Designing a nanobody against a probable glycine cleavage system H protein

Target, probable glycine cleavage system H protein: MGEVPDDLRYTAEHEWVREEGEEVTIGITDFAQNALTEVVWVELPEIGSNVEEMEAFASVESVKSVSEIYAPVAGSVSNINQSLEESPEKINEDPYGSGWICKITVHGGLNPDILLDAASYSALIED

Starting nanobody, numbered sequentially along the chain: QVQLVESGGGLVQAGGSLRLSCTASGRTDSILIVAWFRQAPGKERDRVSAIFFDSGRTWYHDSVKGRFTISRDNAKNTVYLQMNSLKPEDTAVYYCAAIARSDDEDEKPKWYWGQGTQVTVSS

The predicted pose of the binder on its target:
């Protein structure tokens, strides 16, 4: 079980969401980065692209496996963490901080049916 | 632990072609990915293309798709970047980089970088 900050929202696919006005910041959880092990490659989305809710739009590859990253909201990509191209290990080292992946300008609000609070997400990964 | 040497850069007219080579030495069996990066004057270094050693999968930046082809010759420990239909915007120092598996100690996989080779595309 990994760290689960109580001020974020989460998907069942192990993305975290930080809401800041009309924009959200997205990354993968501490649980997800632990399961992946050492991250070596990140495929970032294109700034300006539109994404649908729960569309696969980015990916993270480790020495062990590859995981798709699903968009937790519908919107347009407003920023990317380009430093992950040369420093993908930031995802392992600081998944909720410097390991952020992208920001999305939200086009219709957040869907409470797919976004979990920290307690619900913690229960999901508890086994 | 991995050393990389680029070659094949030079001056070419727009529309022309060049083939870059990246020859690896040292612990080459630990290499996971070889990628080409480029840095144009006054700009940050950007990813251009990559080849994944375990699967053979390739990746291309959208600006080079259809014009550049990355390939690998395992017998020579060499990765090639075939650059066709070159544009003045492709002018940059091109770097070969490899990420390699550590030996399972406390070390993380890390990028090893070549010295770079200049590509200049004149109009």
């Amino acid at each position: 079980m990994g760290e689960v900050p109580d001020d974020l929202r989460y998907t069942a696919e192990h993305e975290w969401v930080r809401e800041e006005g009309e924009e959200v910041t997205i990354g993968i959880t501490d649980f997800a980065q632990n399961a992946l092990t050492e991250v070596v490659w990140v495929e970032l989305p294109e700034i300006g692209s539109n994404v649908e809710e729960m569309e696969a739009f980015a990916s993270v590859e480790s020495v062990k496996s590859v995981s798709e990253i699903y968009a937790p909201v519908a919107g347009s990509v407003s920023n990317i963490n380009q430093s992950l191209e040369e420093s993908p290990e930031k995802i392992n080292e600081d998944p909720y901080g410097s390991g952020w992946i992208c920001k999305i300008t939200v086009h219709g609000g957040l869907n409470p049916d797919i976004l979990l609070d920290a307690a619900s997400y913690s229960a999901l990964i508890e086994d | 632990q991995v050393q990389l040497v680029e070659s094949g850069g030079g001056l070419v007219q727009a529309g022309g072609s060049l083939r870059l080579s990246c020859t690896a030495s040292g612990r080459t069996d630990s290499i996971l990915i070889v990628a080409w990066f480029r840095q144009a004057p006054g700009k940050e270094r950007d990813r251009v293309s990559a080849i994944f050693f375990d699967s053979g999968r390739t990746w291309y930046h959208d600006s080079v798709k259809g014009r550049f082809t990355i390939s690998r010759d395992n017998a020579k420990n060499t990765v090639y970047l075939q650059m066709n239909s070159l544009k003045p915007e492709d002018t940059a120092v091109y770097y070969c980089a490899a990420i390699a598996r550590s030996d399972d100690e406390d070390e993380k996989p890390k990028w090893y970088w070549g010295q770079g080779t200049q590509v200049t595309v004149s109009s």

All structures and binding effects described here come from computation, and none has been measured.

1. The first design changes R to Q at position 57, in the binder's CDR2. I'd call it a heavy loser for predicted binding. In the starting baseline, R57 forms salt bridges with target E43 and E61, whereas Q57 makes no lasting contact. Glutamine is shorter and uncharged, so it is probably a poor partner for these two carboxylates.

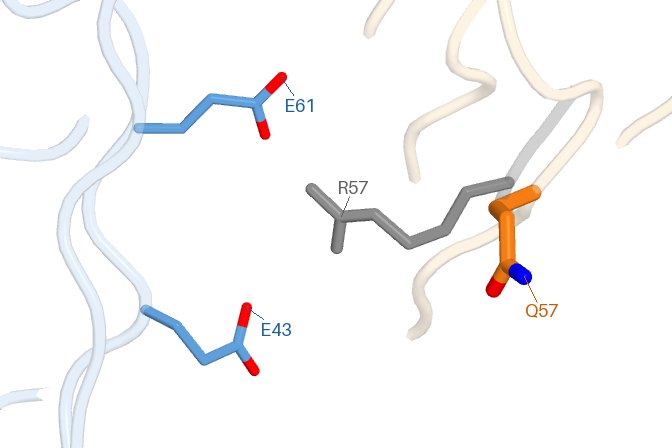
R to Q at binder position 57 beside target E43 and E61, with the old side chain gray, the new one orange and target residues blue. Here and below, any dashes link polar atoms that lie close in one sampled model; the description keeps to bonds found in a majority of the models.

2. With F to E at position 52 of CDR2, predicted binding falls steeply. Baseline F52 rests against target W41 and E61. The variant cannot be placed on the target with confidence, so its contacts are unknown. Plausibly, giving up an aromatic neighbor for W41 is costly, and a negative charge beside E61 adds repulsion.

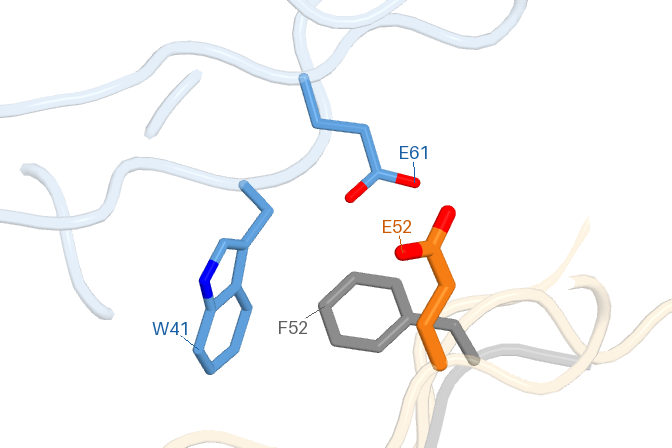
F to E at binder position 52, with target W41 and E61.

3. Introducing F to W at position 53 (CDR2) and K to R at position 108 (CDR3) raises the binder's predicted affinity. Neither residue at 53 holds a contact with the target. K108 only grazes target E93, while R108 forms a salt bridge with it, as suits a long, positively charged side chain. The bridge is a possible explanation, but the changes arrive together and neither can take the credit. Both enter the baseline.

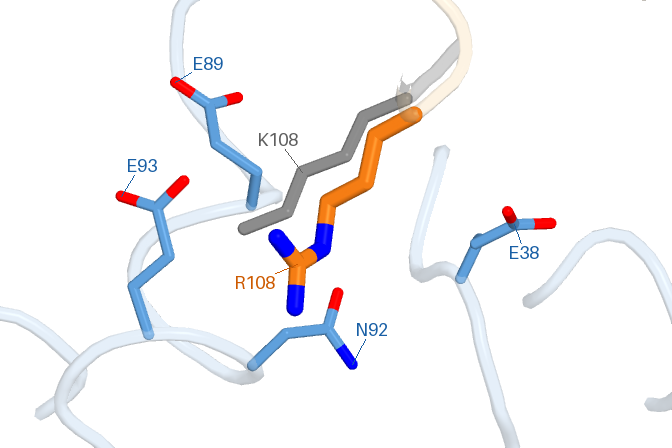
K to R at binder position 108, with target E38, E89, N92 and E93.

4. Between the baseline and a design with F to Q at position 52, the better predicted binder is the baseline, by a wide margin. No reliable bound arrangement emerges for the variant. Glutamine is neutral, so charge repulsion cannot be the whole problem at this position. Losing the phenyl ring that lies against target W41 and E61 is the likelier common cause.

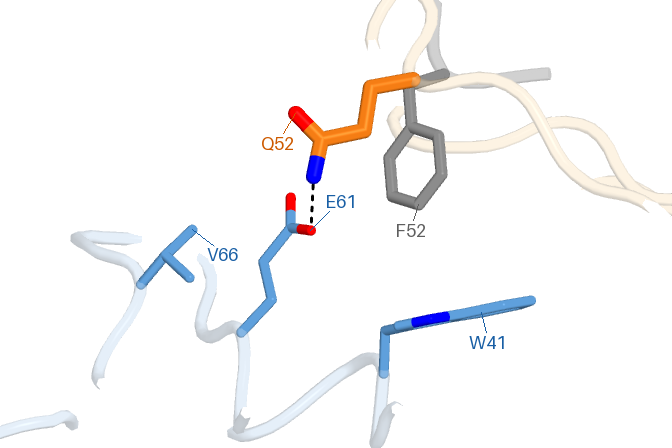
F to Q at binder position 52, with target W41, E61 and V66.

5. In this binder, F to Y at position 52 severely impairs modelled binding. Y52 still lies against target E61 and adds a hydrogen bond to it, but loses the contact F52 has with target W41. Satisfying the hydroxyl may draw the ring away from the tryptophan. An aromatic ring alone is apparently not enough, and a new hydrogen bond need not pay for lost packing.

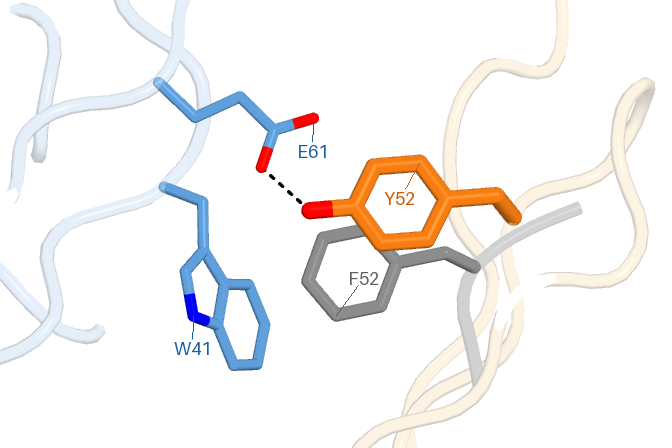
F to Y at binder position 52, with target W41 and E61.

6. I'd call W to I at position 59, in CDR2, a large loss for predicted binding. Both side chains pack against target W41, and the variant even gains a hydrogen bond from binder W111 to the backbone of target E86. These contacts do not explain the drop. One possibility is that isoleucine covers W41 less well than a broad indole ring does.

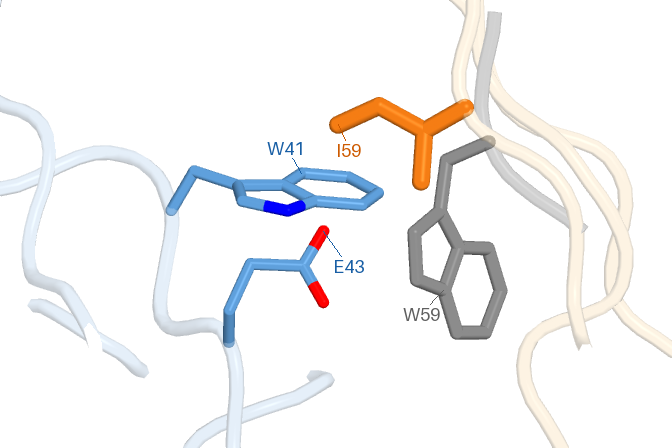
W to I at binder position 59, with target W41 and E43.

7. With F to Y at position 52 and R to S at position 57, expected binding drops sharply. The baseline has F52 against target W41 and E61, and R57 in a salt bridge with E61, while the variant's placement is too uncertain to interpret. Tyrosine alone already does badly, so we cannot tell how much the short, neutral serine adds to the loss.

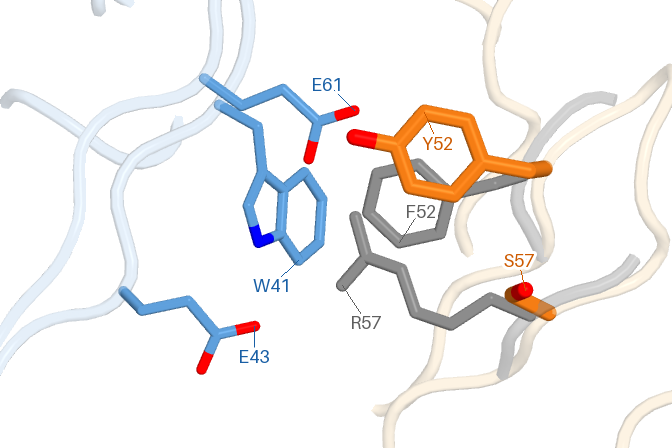
F to Y at binder position 52 and R to S at 57, laid onto the earlier design's pose, with target W41, E43 and E61.

8. Introducing R to Y at position 57 greatly lowers predicted affinity. The salt bridge to target E61 gives way to a hydrogen bond with target E43. Elsewhere, binder R108 leaves target E93 for E38 and the backbone of V39, and binder D46 comes close to the like-charged target E85. Every replacement so far at 57 removes the positive charge, which suggests that neutral hydrogen bonding is no substitute.

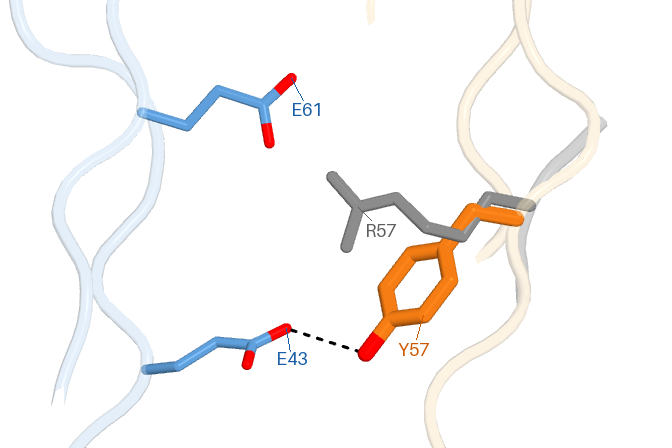
R to Y at binder position 57, with target E43 and E61.

9. Of the baseline and a design with W to F at position 111, in CDR3, the better predicted binder is the variant. W111 only brushes target V40, W41, E85, E86 and P88, whereas F111 settles against E86 and P88. Binder F37 also gains contact with target E85, and binder R108 hydrogen-bonds to target N92. The smaller ring seems to fit this helical surface more closely. F111 joins the baseline.

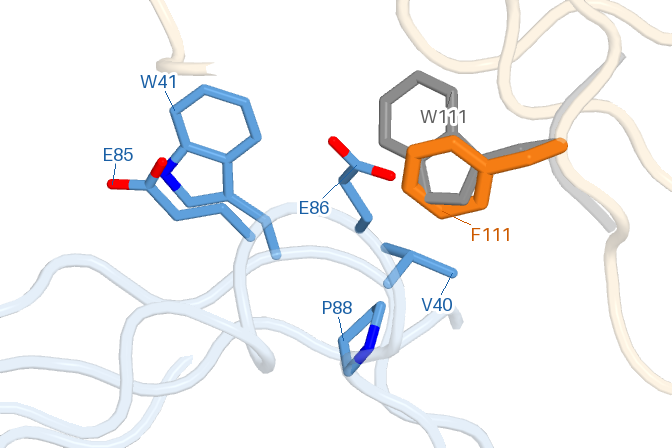
W to F at binder position 111, with target V40, W41, E85, E86 and P88.

10. Changing I to M at position 99 of CDR3 improves modelled binding. I99 contacts target V40, and M99 reaches both V40 and P88. A longer, flexible, unbranched side chain plausibly spans these nonpolar residues better. Nearby, binder R101 trades contact with target V63 for a salt bridge with target E38, binder F111 leaves P88, and binder R108 loses its hydrogen bond to target N92. The gain may reflect this whole rearrangement, and M99 is carried forward.

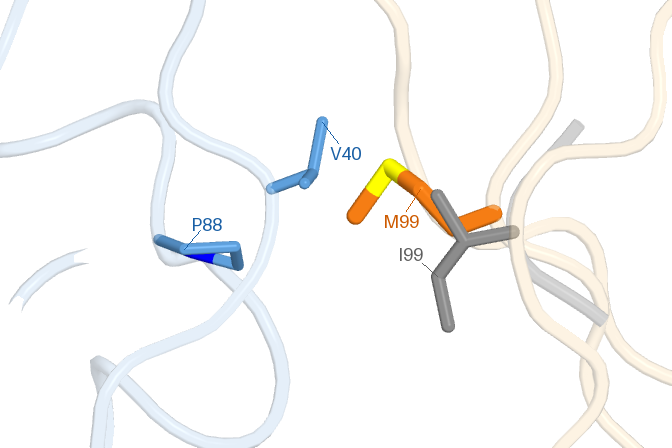
I to M at binder position 99, with target V40 and P88.

11. I'd call R to K at position 108 about neutral for predicted binding. By now R108 simply rests against target N92, without its earlier bridge to E93, and K108 rests against target E89 and N92. Either long, basic side chain seems to serve here, which cautions against crediting arginine for the gain in design 3. The baseline keeps R108.

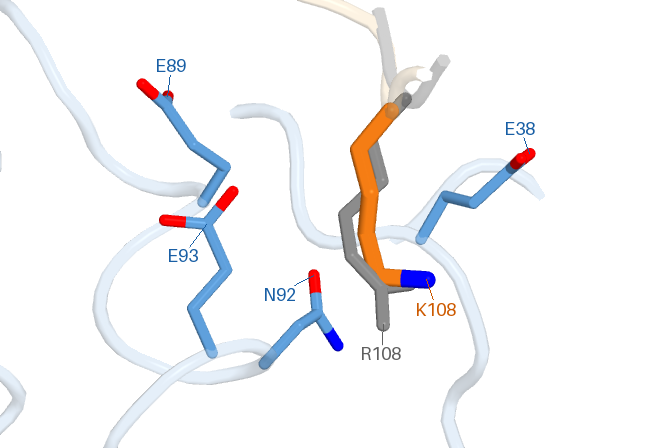
R to K at binder position 108, with target E38, E89, N92 and E93.

12. With F to R at position 111, predicted binding falls. R111 keeps the packing against target E86 and adds hydrogen bonds to the backbone of target E85 and E86. However, binder R101 loses its salt bridge with target E38, which binder R108 now touches. The new bonds may not offset the lost bridge and the cost of partly burying a charge. Acidic surroundings do not guarantee that arginine helps.

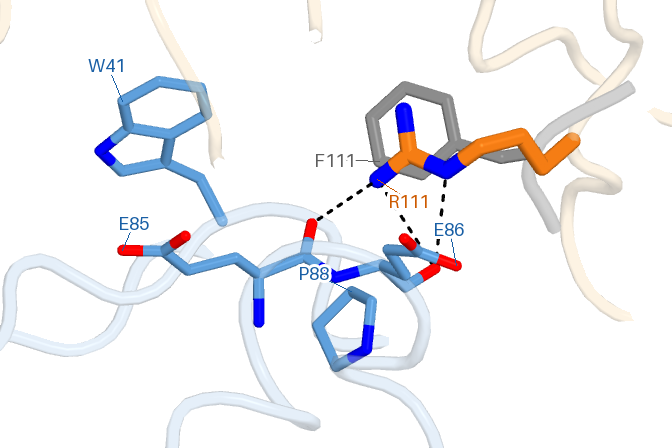
F to R at binder position 111, with target W41, E85, E86 and P88.

13. Introducing F to L at position 52 lowers predicted affinity. L52 loses target W41 and only skims target E61, and binder W59 loses a hydrogen bond it makes to target E43 in the baseline. The setback is milder than with the polar replacements, although the baseline has since changed. Leucine keeps the nonpolar character but apparently lacks phenylalanine's reach and flat face.

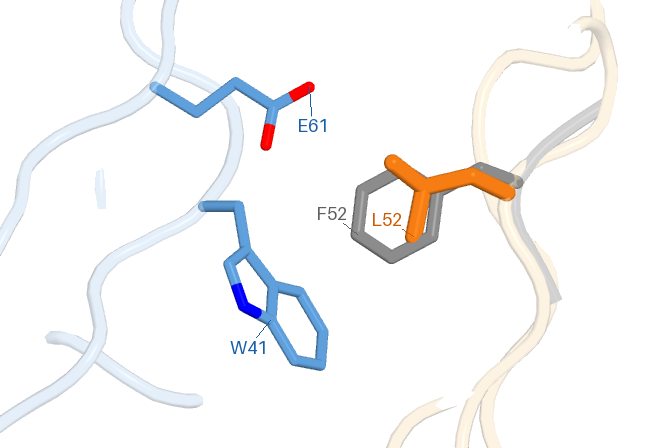
F to L at binder position 52, with target W41 and E61.

14. Between the baseline and a design with K to E at position 110 and F to H at position 111, both in CDR3, the baseline is predicted to bind far better. There, K110 lightly touches target E89 and F111 lies against target E86, while the variant yields no trustworthy complex. Repulsion between E110 and E89 could contribute, as could the smaller, more polar ring at 111, but the effects cannot be separated.

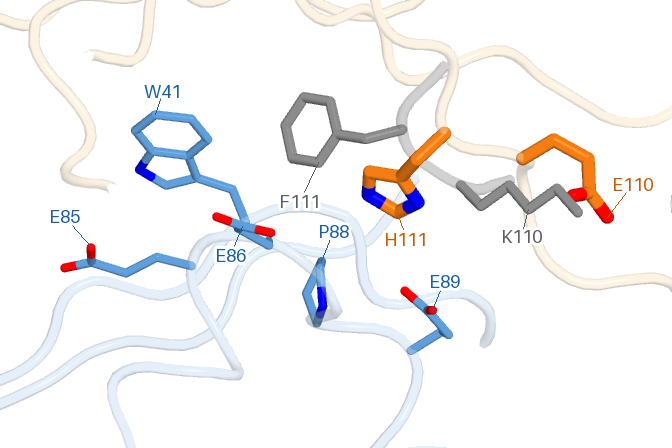
K to E at binder position 110 and F to H at 111, laid onto the earlier design's pose, with target W41, E85, E86, P88 and E89.

15. Made together in CDR3, R to Q at position 108 and P to R at position 109 strongly impair predicted binding. The contact from 108 moves from target N92 to E93. P109 lies against target E38 and V40, whereas R109 keeps E38, loses V40, and hydrogen-bonds to target N92 and the backbone of V39. Binder R101 also loses its bridge to target E38, and binder F37 leaves target E85. Removing proline may loosen the loop, though the loss of charge at 108 could matter too.

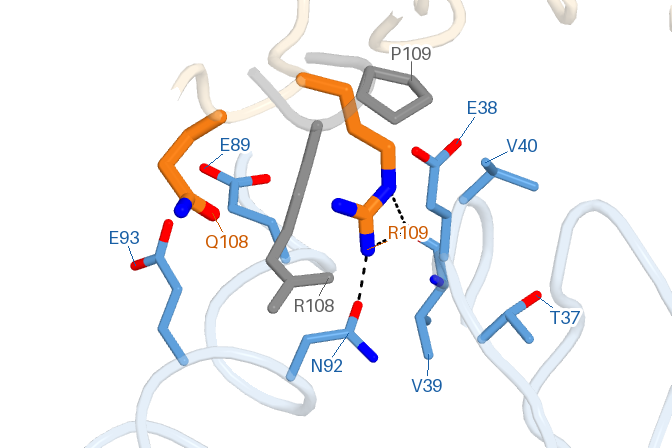
R to Q at binder position 108 and P to R at 109, with target T37, E38, V39, V40, E89, N92 and E93.

The best design overall is design 10, which carries W53, M99, R108 and F111. Its interface is modelled with confidence, and it is predicted to bind far better than the starting nanobody.

Its sequence: QVQLVESGGGLVQAGGSLRLSCTASGRTDSILIVAWFRQAPGKERDRVSAIFWDSGRTWYHDSVKGRFTISRDNAKNTVYLQMNSLKPEDTAVYYCAAMARSDDEDERPKFYWGQGTQVTVSS

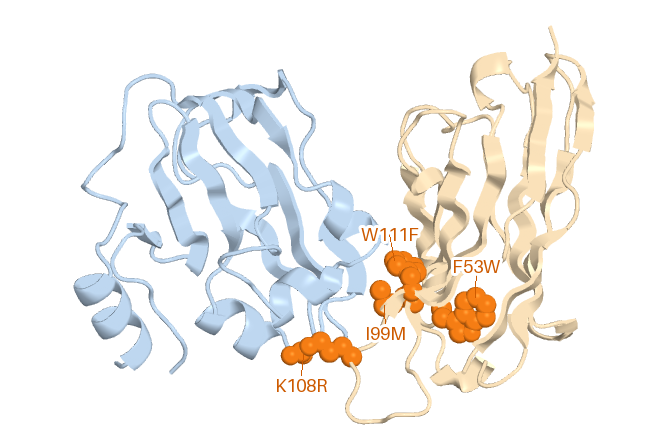
The whole final complex, with the target pale blue, the binder pale orange and the side chains that differ from the start as orange spheres.

The predictions favor a binder that covers the target's V40, W41 and P88 with well-fitted nonpolar side chains and meets the surrounding glutamates with well-placed positive charges. By W41, they favor phenylalanine at binder position 52 and tryptophan at 59, with arginine at 57 to pair with target E61. In CDR3, they favor flexible methionine at 99 across target V40 and P88, and phenylalanine at 111 against target E86. Either arginine or lysine serves at 108, while P109 and K110 are sensible to keep, though each was changed only as part of a pair.

Other binder residues contribute contacts but were never varied. I33, R47 and A50 help enclose target W41, and F37 and W113 lie against target E86. Binder R45, R47 and R101 form salt bridges with target E86, E85 and E38, respectively.

The predictions argue against polar or smaller side chains at binder position 52, shrinking 59 to isoleucine, removing the charge at 57 and placing arginine at 111. Added acidic residues near the target's glutamates also look risky. Above all, they disfavor trading close packing or a salt bridge for extra hydrogen bonds.